Residue-level edits to a helical minibinder modelled against bacteriohemerythrin

The target was bacteriohemerythrin from Pseudodesulfovibrio, a member of a protein family that binds oxygen at a pair of iron atoms. The sequence modelled may be one domain of the full protein.

Target sequence: MSEAIKWNDSLSLGLEVIDEQHKKLLKIVNELICCFDRDDRDHFLKIKFSELREYTVVHFHDEEDYMVKIQYDKITEHKKQHDDLKKQVKSYQASFFHHESITKDQLIEFFRNWLLEHILDHDMSIKTFLVQKEEDDIPADDKEKNSDDETKDDSPK

The site was largely helical. Its centre was a nonpolar strip of target residues L11, L116, L120 and M124, with acidic E117 and D121 alongside. Towards one end lay T128, F129, V131, Q132 and E135, next to a loop carrying D73 and K74. Basic R112 and K127 also lined the site, so both charge and greasiness mattered in choosing side chains.

The binder was a 67-residue minibinder with three helices.

Starting design: QETFREWFRRSLREALASLPERRRATGRRLFTGWFERLVAILGSDERPATPREQGIFRRQWAYFASR

Predicted complex (target, then binder):
Amino acid sequence: MSEAIKWNDSLSLGLEVIDEQHKKLLKIVNELICCFDRDDRDHFLKIKFSELREYTVVHFHDEEDYMVKIQYDKITEHKKQHDDLKKQVKSYQASFFHHESITKDQLIEFFRNWLLEHILDHDMSIKTFLVQKEEDDIPADDKEKNSDDETKDDSPK
Amino acid sequence: QETFREWFRRSLREALASLPERRRATGRRLFTGWFERLVAILGSDERPATPREQGIFRRQWAYFASR
């Protein structure tokens, strides 16, 4: 297992720009984890942490612009969550600078939780907002035509 | 004991039952996709769900259902 957290299409939120940026986040995270076993790991980990932090700023800024564009109704809370996630990485990076003993498993667990929080909690709300907005814009009869699921049930009560 | 997949299937069924019928297809599709993304990050669904993972589901469902 060379990649701790592999991208696959199931991770897609259906939001092309955001999905491509999440792919890049995941790539940087996996590269960081991969460097843990190098002879000069602290040097490369510091470089990769800096790369991750720089890209996170770009990604979160682009997400915030997108949230304004779509009039997302929880943008203020989401920006706070972005600030907290940036602080989490900064604090974790500082652990290496202060020579704390961190295992590879701890590193993997930190980034799994960090990605879980961002993608599956915070950004999921954006997808939910968009899905509901799309349904509000579609006439009821078009929803029925466009449905392929088993939940269409006209049985008497 | 109950695996994450089993917990998710049960929790989703219960959540859908409280939703108006016309919204159930969307809820099922959206949260099945959510579960698939979660498994992709975690790498396995054969262990029990953690309280954090359960909390994320409930928070996200509350947001969806309130819309």
């Amino acid at each position: 297992m060379s990649e701790a957290i592999k991208w696959n299409d199931s991770l897609s939120l259906g939001l092309e720009v955001i999905d491509e940026q999440h792919k890049k986040l995941l790539k940087i995270v996996n590269e960081l984890i991969c460097c843990f076993d190098r002879d000069d790991r602290d040097h490369f980990l510091k470089i990769k942490f800096s790369e991750l932090r720089e890209y996170t700023v770009v990604h979160f800024h682009d997400e915030e612009d997108y949230m304004v564009k779509i009039q997302y109704d929880k943008i203020t809370e989401h920006k706070k969550q972005h600030d907290d996630l940036k602080k989490q990485v900064k604090s974790y990076q500082a652990s290496f600078f202060h020579h704390e003993s961190i295992t590879k498993d701890q590193l993997i667990e930190f980034f799994r939780n960090w990605l879980l929080e961002h993608i599956l909690d915070h950004d999921m709300s954006i997808k939910t907002f968009l899905v509901q907005k799309e349904e509000d814009d579609i006439p009821a009869d078009d929803k029925e035509k466009n449905s392929d699921d088993e939940t269409k049930d006209d049985s008497p009560k | 004991q109950e695996t994450f997949r089993e917990w998710f299937r049960r929790s989703l069924r219960e959540a859908l039952a409280s939703l108006p019928e016309r919204r159930r297809a969307t809820g099922r599709r959206l949260f099945t996709g959510w579960f698939e993304r979660l498994v992709a990050i975690l790498g396995s669904d054969e262990r029990p769900a953690t309280p954090r993972e359960q909390g994320i589901f409930r928070r996200q469902w509350a947001y969806f259902a309130s819309r």

Helices 2 and 3 of the binder made nearly all the contacts. On helix 2, L30, F31, W34, L38 and I41 covered the nonpolar strip, while R37 lay over target S10, L11 and L120. On helix 3, R52 and R59 formed salt bridges with target E117 and D121, Q60 hydrogen-bonded to D121 and S125, and Y63 reached D73. R67, at the chain's end, also paired with D73. All structures were computed, and every verdict on binding below is likewise a prediction, not a measurement. Each variant was compared with the best design so far, called the baseline.

The first variant carried L38I, in the middle of binder helix 2. It was predicted to be neutral, and the baseline stayed as it was. L38 had packed against target L116 and L120; I38 kept only L120. Both side chains are nonpolar and similar in size, which may be why the swap mattered little.

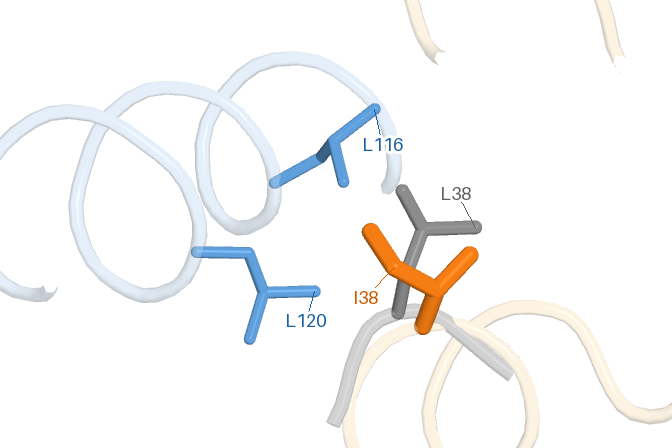
Close-up of L38I, with the old side chain in gray, the new one in orange and target residues L116 and L120 in blue. Only one of the repeated predictions is pictured each time, with dashes for its possible hydrogen bonds; the text goes by what most predictions agree on, which may be fewer bonds.

The next edit was R52S, on helix 3. The variant ranked level with the baseline in the predictions, so it was not carried forward. R52 had formed a salt bridge with target E117, hydrogen-bonded to the backbone of N113 and packed on N113 and L116. S52 only grazed L116. The prediction therefore put little value on this arginine's contacts, and the contacts themselves do not show why.

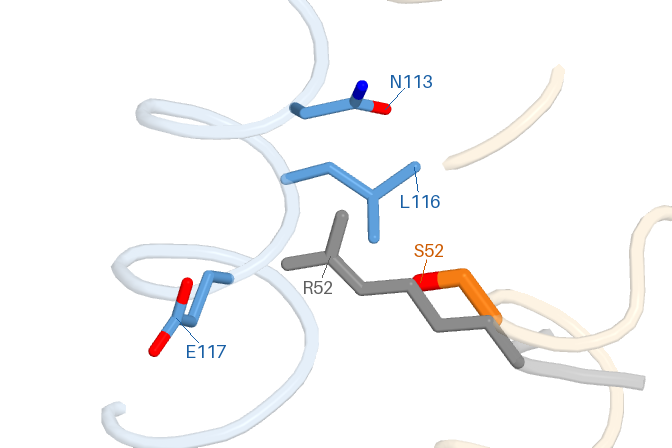
Close-up of R52S with target residues N113, L116 and E117.

E21A, on helix 2, was computed to make no real difference, and the baseline was kept. Neither E21 nor A21 held a steady contact with the target, which fits the flat result. Elsewhere, the binder's A40 gained packing on target N8.

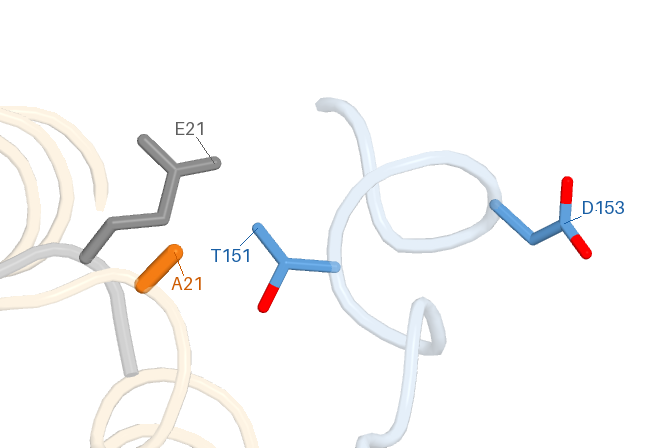
Close-up of E21A with target residues T151 and D153.

R59A, on helix 3, was computed to be unfavorable, and the baseline was retained. R59 had formed a salt bridge with target D121, whereas A59 touched nothing steadily. Losing a positive charge opposite an acid is the likely reason. A40 again gained packing on N8, without rescuing the variant.

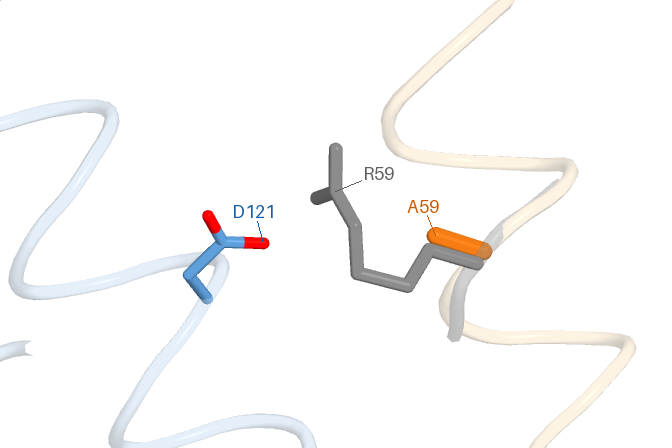
Close-up of R59A with target residue D121.

L42S, on helix 2, was expected to be a stronger binder and became the new baseline. The contacts explain little of this: L42 had only brushed target R112, and S42 touched nothing steadily. A leucine contributing so little may simply have been better replaced by a polar residue. A40 packed on N8 here too, but that contact had also appeared in a neutral variant and a losing one, so it is a poor explanation.

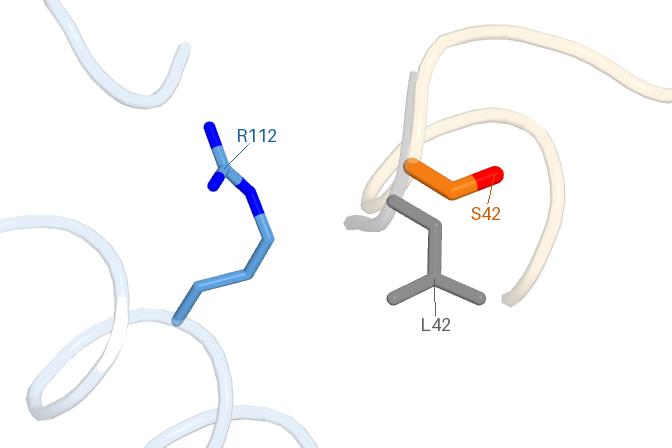
Close-up of L42S with target residue R112.

Two edits came together next: R9E on helix 1 and I41L on helix 2. The pair gave a predicted gain and was carried forward. Position 9 had no steady target contact before or after. I41 had packed on target L11, R112 and L120; L41 packed on L116 and L120, and its backbone hydrogen-bonded to R112. Leucine may suit this nonpolar patch well, but the gain cannot be divided between the edits. There were costs as well: binder R37 now sat near the like-charged K127, and R67 lost its packing on F129.

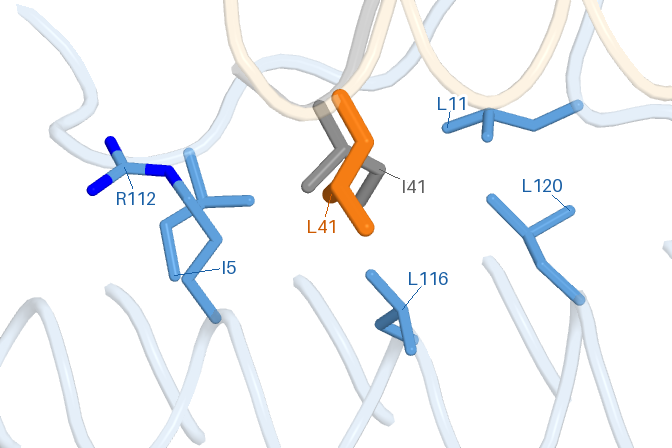
Close-up of I41L with target residues I5, L11, R112, L116 and L120.

R52E returned to helix 3 and ranked lower in the predictions, leaving the baseline unchanged. The salt bridge to target E117 and the contacts with N113 were lost, and E52 merely skimmed L116. Since R52S had been neutral against the earlier baseline, the likelier problem is the new negative charge near acidic E117, rather than the lost contacts alone.

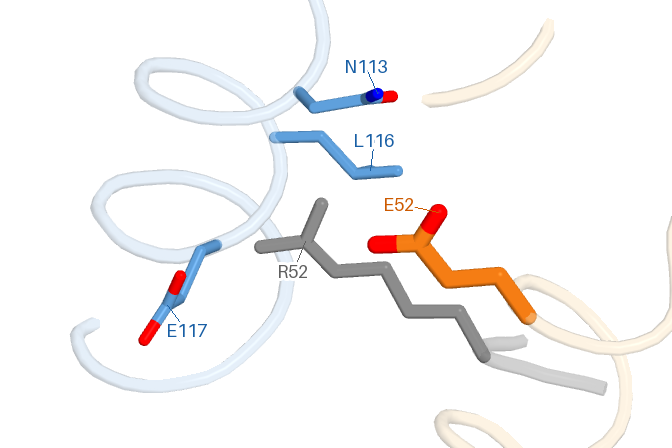
Close-up of R52E with target residues N113, L116 and E117.

I56M and R59D, both on helix 3, were then tried together. The variant was expected to be a much weaker binder, and the baseline stood. M56 kept its packing on target D121 and exchanged L116 for L120. D59 lost the salt bridge with D121, and placing an acid near another acid probably hurt. R59A had already been unfavorable, which fits, although the share due to I56M is unknown.

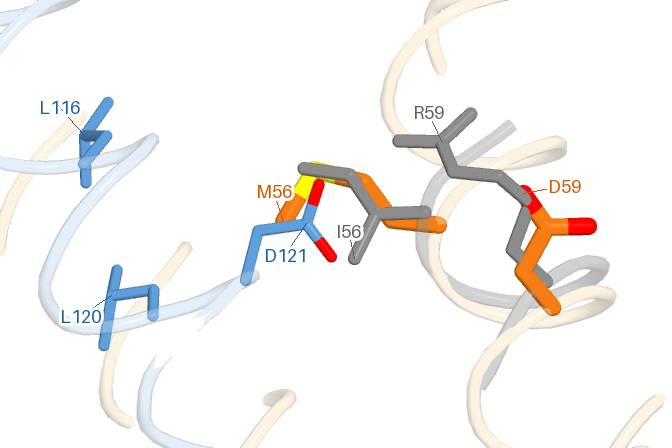
Close-up of I56M and R59D with target residues L116, L120 and D121.

R52N and R59K, again both on helix 3, brought a large predicted loss, and the baseline was kept. K59 preserved the salt bridge with target D121, as its positive charge would allow. N52 gave up the salt bridge with E117 and the contacts with N113, leaving only a faint touch on L116. These changes do not account for so large a drop, particularly as R52S had earlier been neutral, and the two edits were not separated.

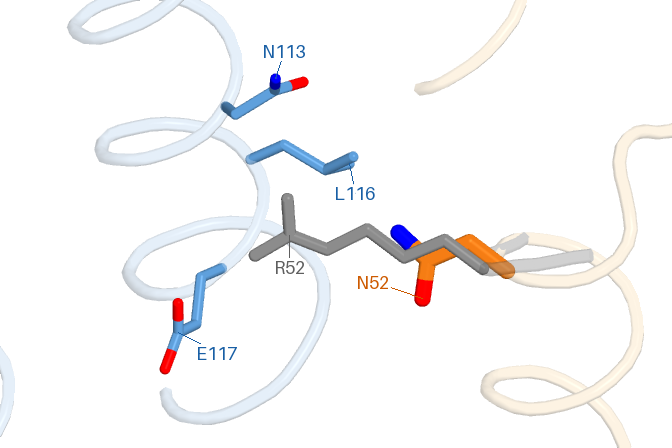
Close-up of R52N with target residues N113, L116 and E117.

Q60T, further along helix 3, ranked far lower in the predictions and was not adopted. Q60 had hydrogen-bonded to both the side chain and the backbone of target D121, hydrogen-bonded to S125 and packed on M124. The model gave no dependable placement for T60, so its contacts cannot be described. Threonine is shorter and may be unable to replace that whole set.

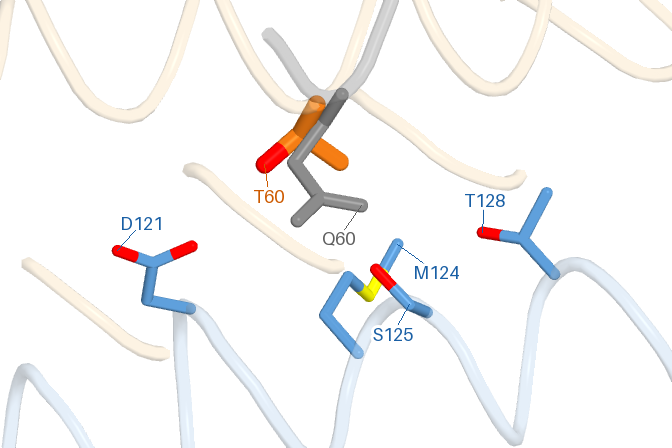
Close-up of Q60T with target residues D121, M124, S125 and T128.

F31V on helix 2 was paired with R52E on helix 3. The variant was computed to be unfavorable, and the baseline remained. V31 lost the packing of F31 on target M124, and E52 lost the salt bridge with E117. Nearby, L30 let go of M124 and T128, and W34 lost its hydrogen bond to the backbone of L120. R52E alone had already been unfavorable, probably through charge, so any separate cost of F31V is unclear.

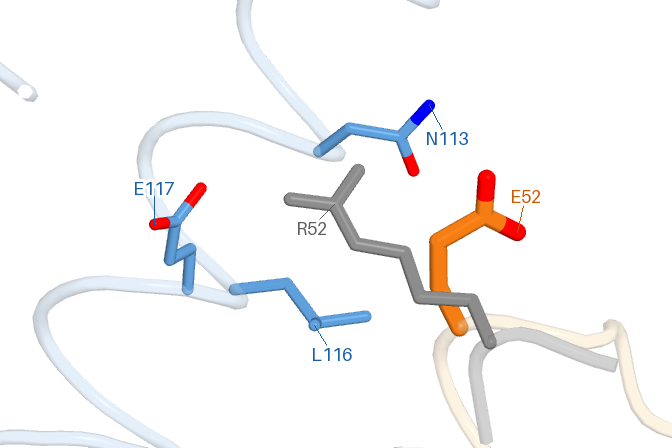
Close-up of R52E, from the variant that also carried F31V, with target residues N113, L116 and E117.

R37S on helix 2 and F64H on helix 3 were combined next. The result was a large predicted loss, with the binder sitting differently on the target, and the baseline was retained. R37 had packed on target S10, L11 and L120 and hydrogen-bonded to the backbone of S12; S37 instead hydrogen-bonded to N8. F64 had packed on T128, while H64 found no steady partner. Losing a nonpolar aromatic contact may have contributed, but the altered pose prevents a clean assignment.

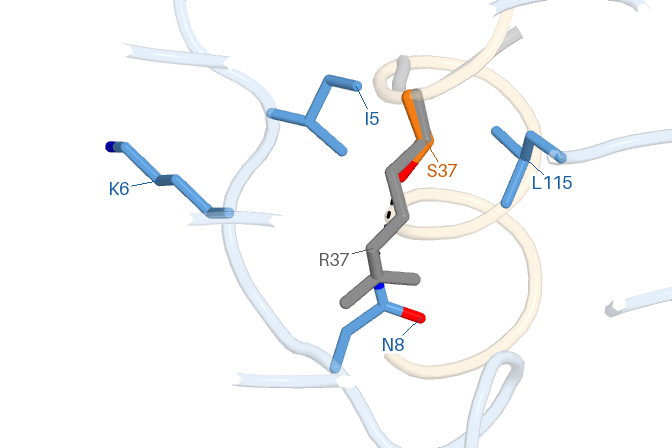
Close-up of R37S, with the old binder laid onto the new pose, and target residues I5, K6, N8 and L115.

E9R, on helix 1, was tested with L38S on helix 2. The two together were predicted to be neutral, and the baseline did not change. Position 9 again made no steady contact, and S38 only grazed target L120, where L38 had packed. W34 gained packing on L120, which may have offset the loss. L30 moved from M124 to V131, R67 regained F129, and R37 was no longer close to K127.

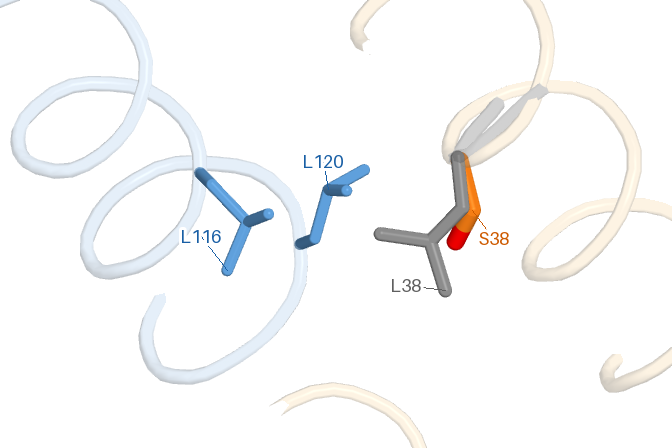
Close-up of L38S with target residues L116 and L120.

L41Q, on helix 2, was expected to be a far weaker binder, so the baseline stood. Q41 hydrogen-bonded to target S10 and packed on L11 and L116, but lost L120 and the backbone hydrogen bond to R112. Around it, R37 lost L11, A40 lost N8 and R52 lost L116. A polar side chain probably fits poorly among these leucines, even with a new hydrogen bond.

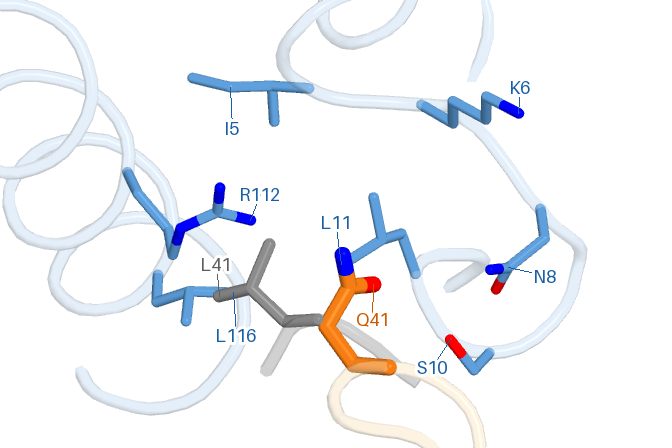
Close-up of L41Q with target residues I5, K6, N8, S10, L11, R112 and L116.

R37S then reappeared, this time with R67L at the end of the chain. The pair was computed to be favorable and became the new baseline. S37 hydrogen-bonded to the backbone of target S10 and kept packing on L120, though it gave up L11 and S12. L67 lost the salt bridge with D73 but packed on T128 and Q132. Removing a positive charge from near K127 may have helped; the edits' separate contributions remain unknown.

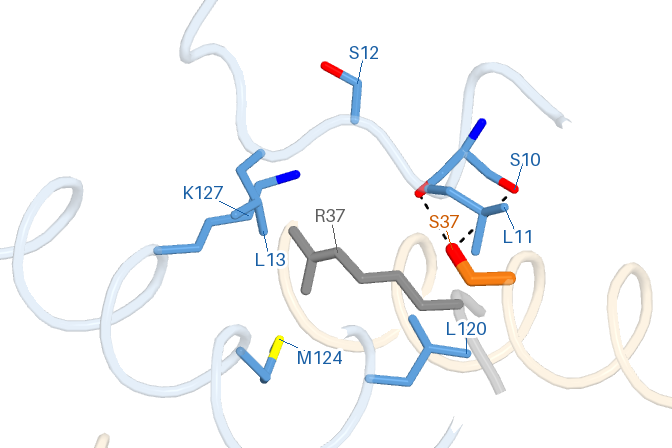
Close-up of R37S with target residues S10, L11, S12, L13, L120, M124 and K127.

L41V revisited helix 2 and ranked about even with the baseline in the predictions, which was kept. V41 only skimmed target L11, R112 and L120, and the backbone hydrogen bond to R112 disappeared. Even so, valine is nonpolar, which may explain why it was tolerated when glutamine was not. L67 gained packing on F129.

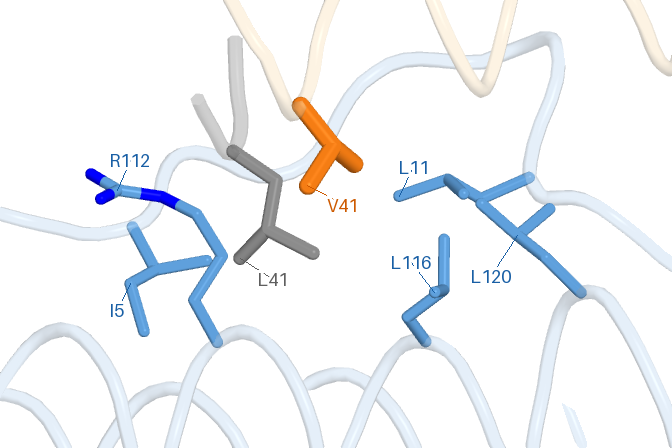
Close-up of L41V with target residues I5, L11, R112, L116 and L120.

I56V and Q60R, both on helix 3, came as a pair. A large predicted loss followed, and the baseline was unchanged. V56 still packed on target D121. R60 kept M124 and hydrogen-bonded to its backbone and to T128, but gave up the hydrogen bonds to D121 and S125. R52 picked up a salt bridge with D121, while F31 and W34 lost M124 and L38 lost L116. Losing glutamine's hydrogen bonds is a plausible cause, in line with Q60T, but I56V was not tested alone.

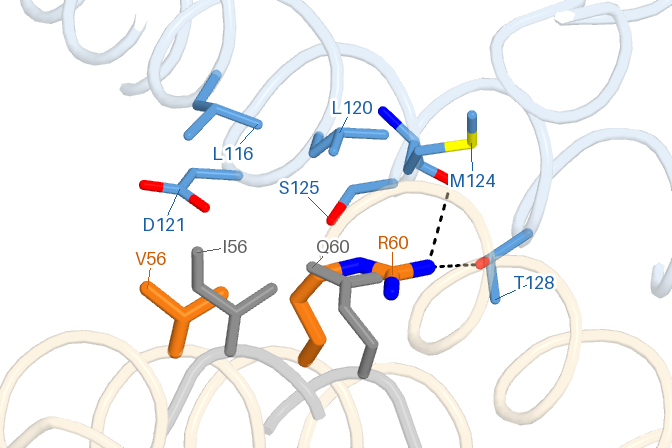
Close-up of Q60R and I56V with target residues L116, L120, D121, M124, S125 and T128.

L19A, in the loop before helix 2, accompanied L30N on that helix. The variant ranked far lower in the predictions and was set aside. Position 19 had no steady target contact in either form. L30 had packed on target K127 and T128, whereas N30 only grazed M124 and V131. Trading a nonpolar side chain for a polar one at position 30 is the likelier cause, though L19A cannot be excluded.

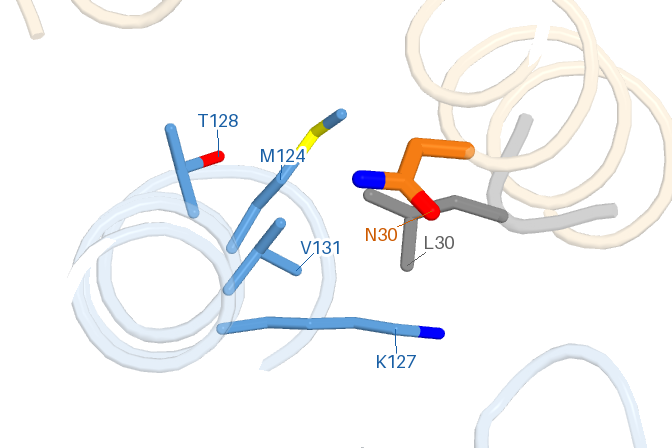
Close-up of L30N with target residues M124, K127, T128 and V131.

R22V, near the start of helix 2, was computed to be neutral, and the baseline stayed in place. R22 had barely reached target N146, and V22 made no steady contact, so there was little to lose. R52 gained a hydrogen bond to the backbone of N113.

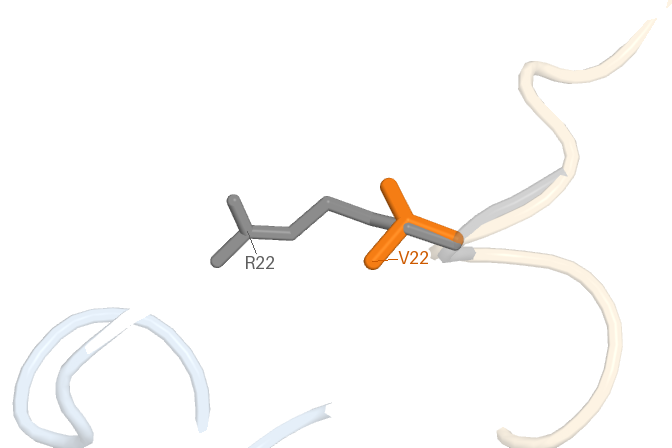
Close-up of R22V, with the old binder laid onto the new pose; no target residue is close enough to be drawn.

The best design overall was therefore the baseline set by R37S and R67L, which also carried R9E, I41L and L42S. It was predicted to be a far stronger binder than the starting design.

Final design: QETFREWFERSLREALASLPERRRATGRRLFTGWFESLVALSGSDERPATPREQGIFRRQWAYFASL

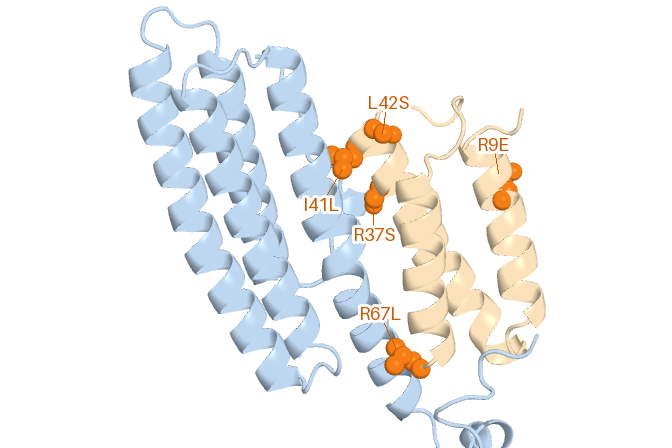
The whole final complex, with the target in pale blue, the binder in pale orange and the side chains that differ from the start as orange spheres.

For this target, the predictions favor a binder whose helix 2 lays nonpolar side chains along L116, L120, M124 and T128. Position 41 should stay nonpolar: leucine and valine were tolerated, glutamine was not. Position 30 probably needs the same, though L30N was tested only alongside another edit. Position 38 was more forgiving. F31 and F64 packed on M124 and T128 in the final design, but their importance was never isolated.

On helix 3, the predictions favor a positive charge at position 59 facing D121, and glutamine at position 60 for its hydrogen bonds to D121 and S125. Position 52 accepted serine in the starting design, but glutamate was unfavorable, so acids are best kept away from E117 and D121. Serine at position 37 and leucine at position 67 worked as a pair, with a hydrogen bond to S10 and packing on T128 and Q132. Positions 21 and 22, with little or no contact, offered little to gain or lose.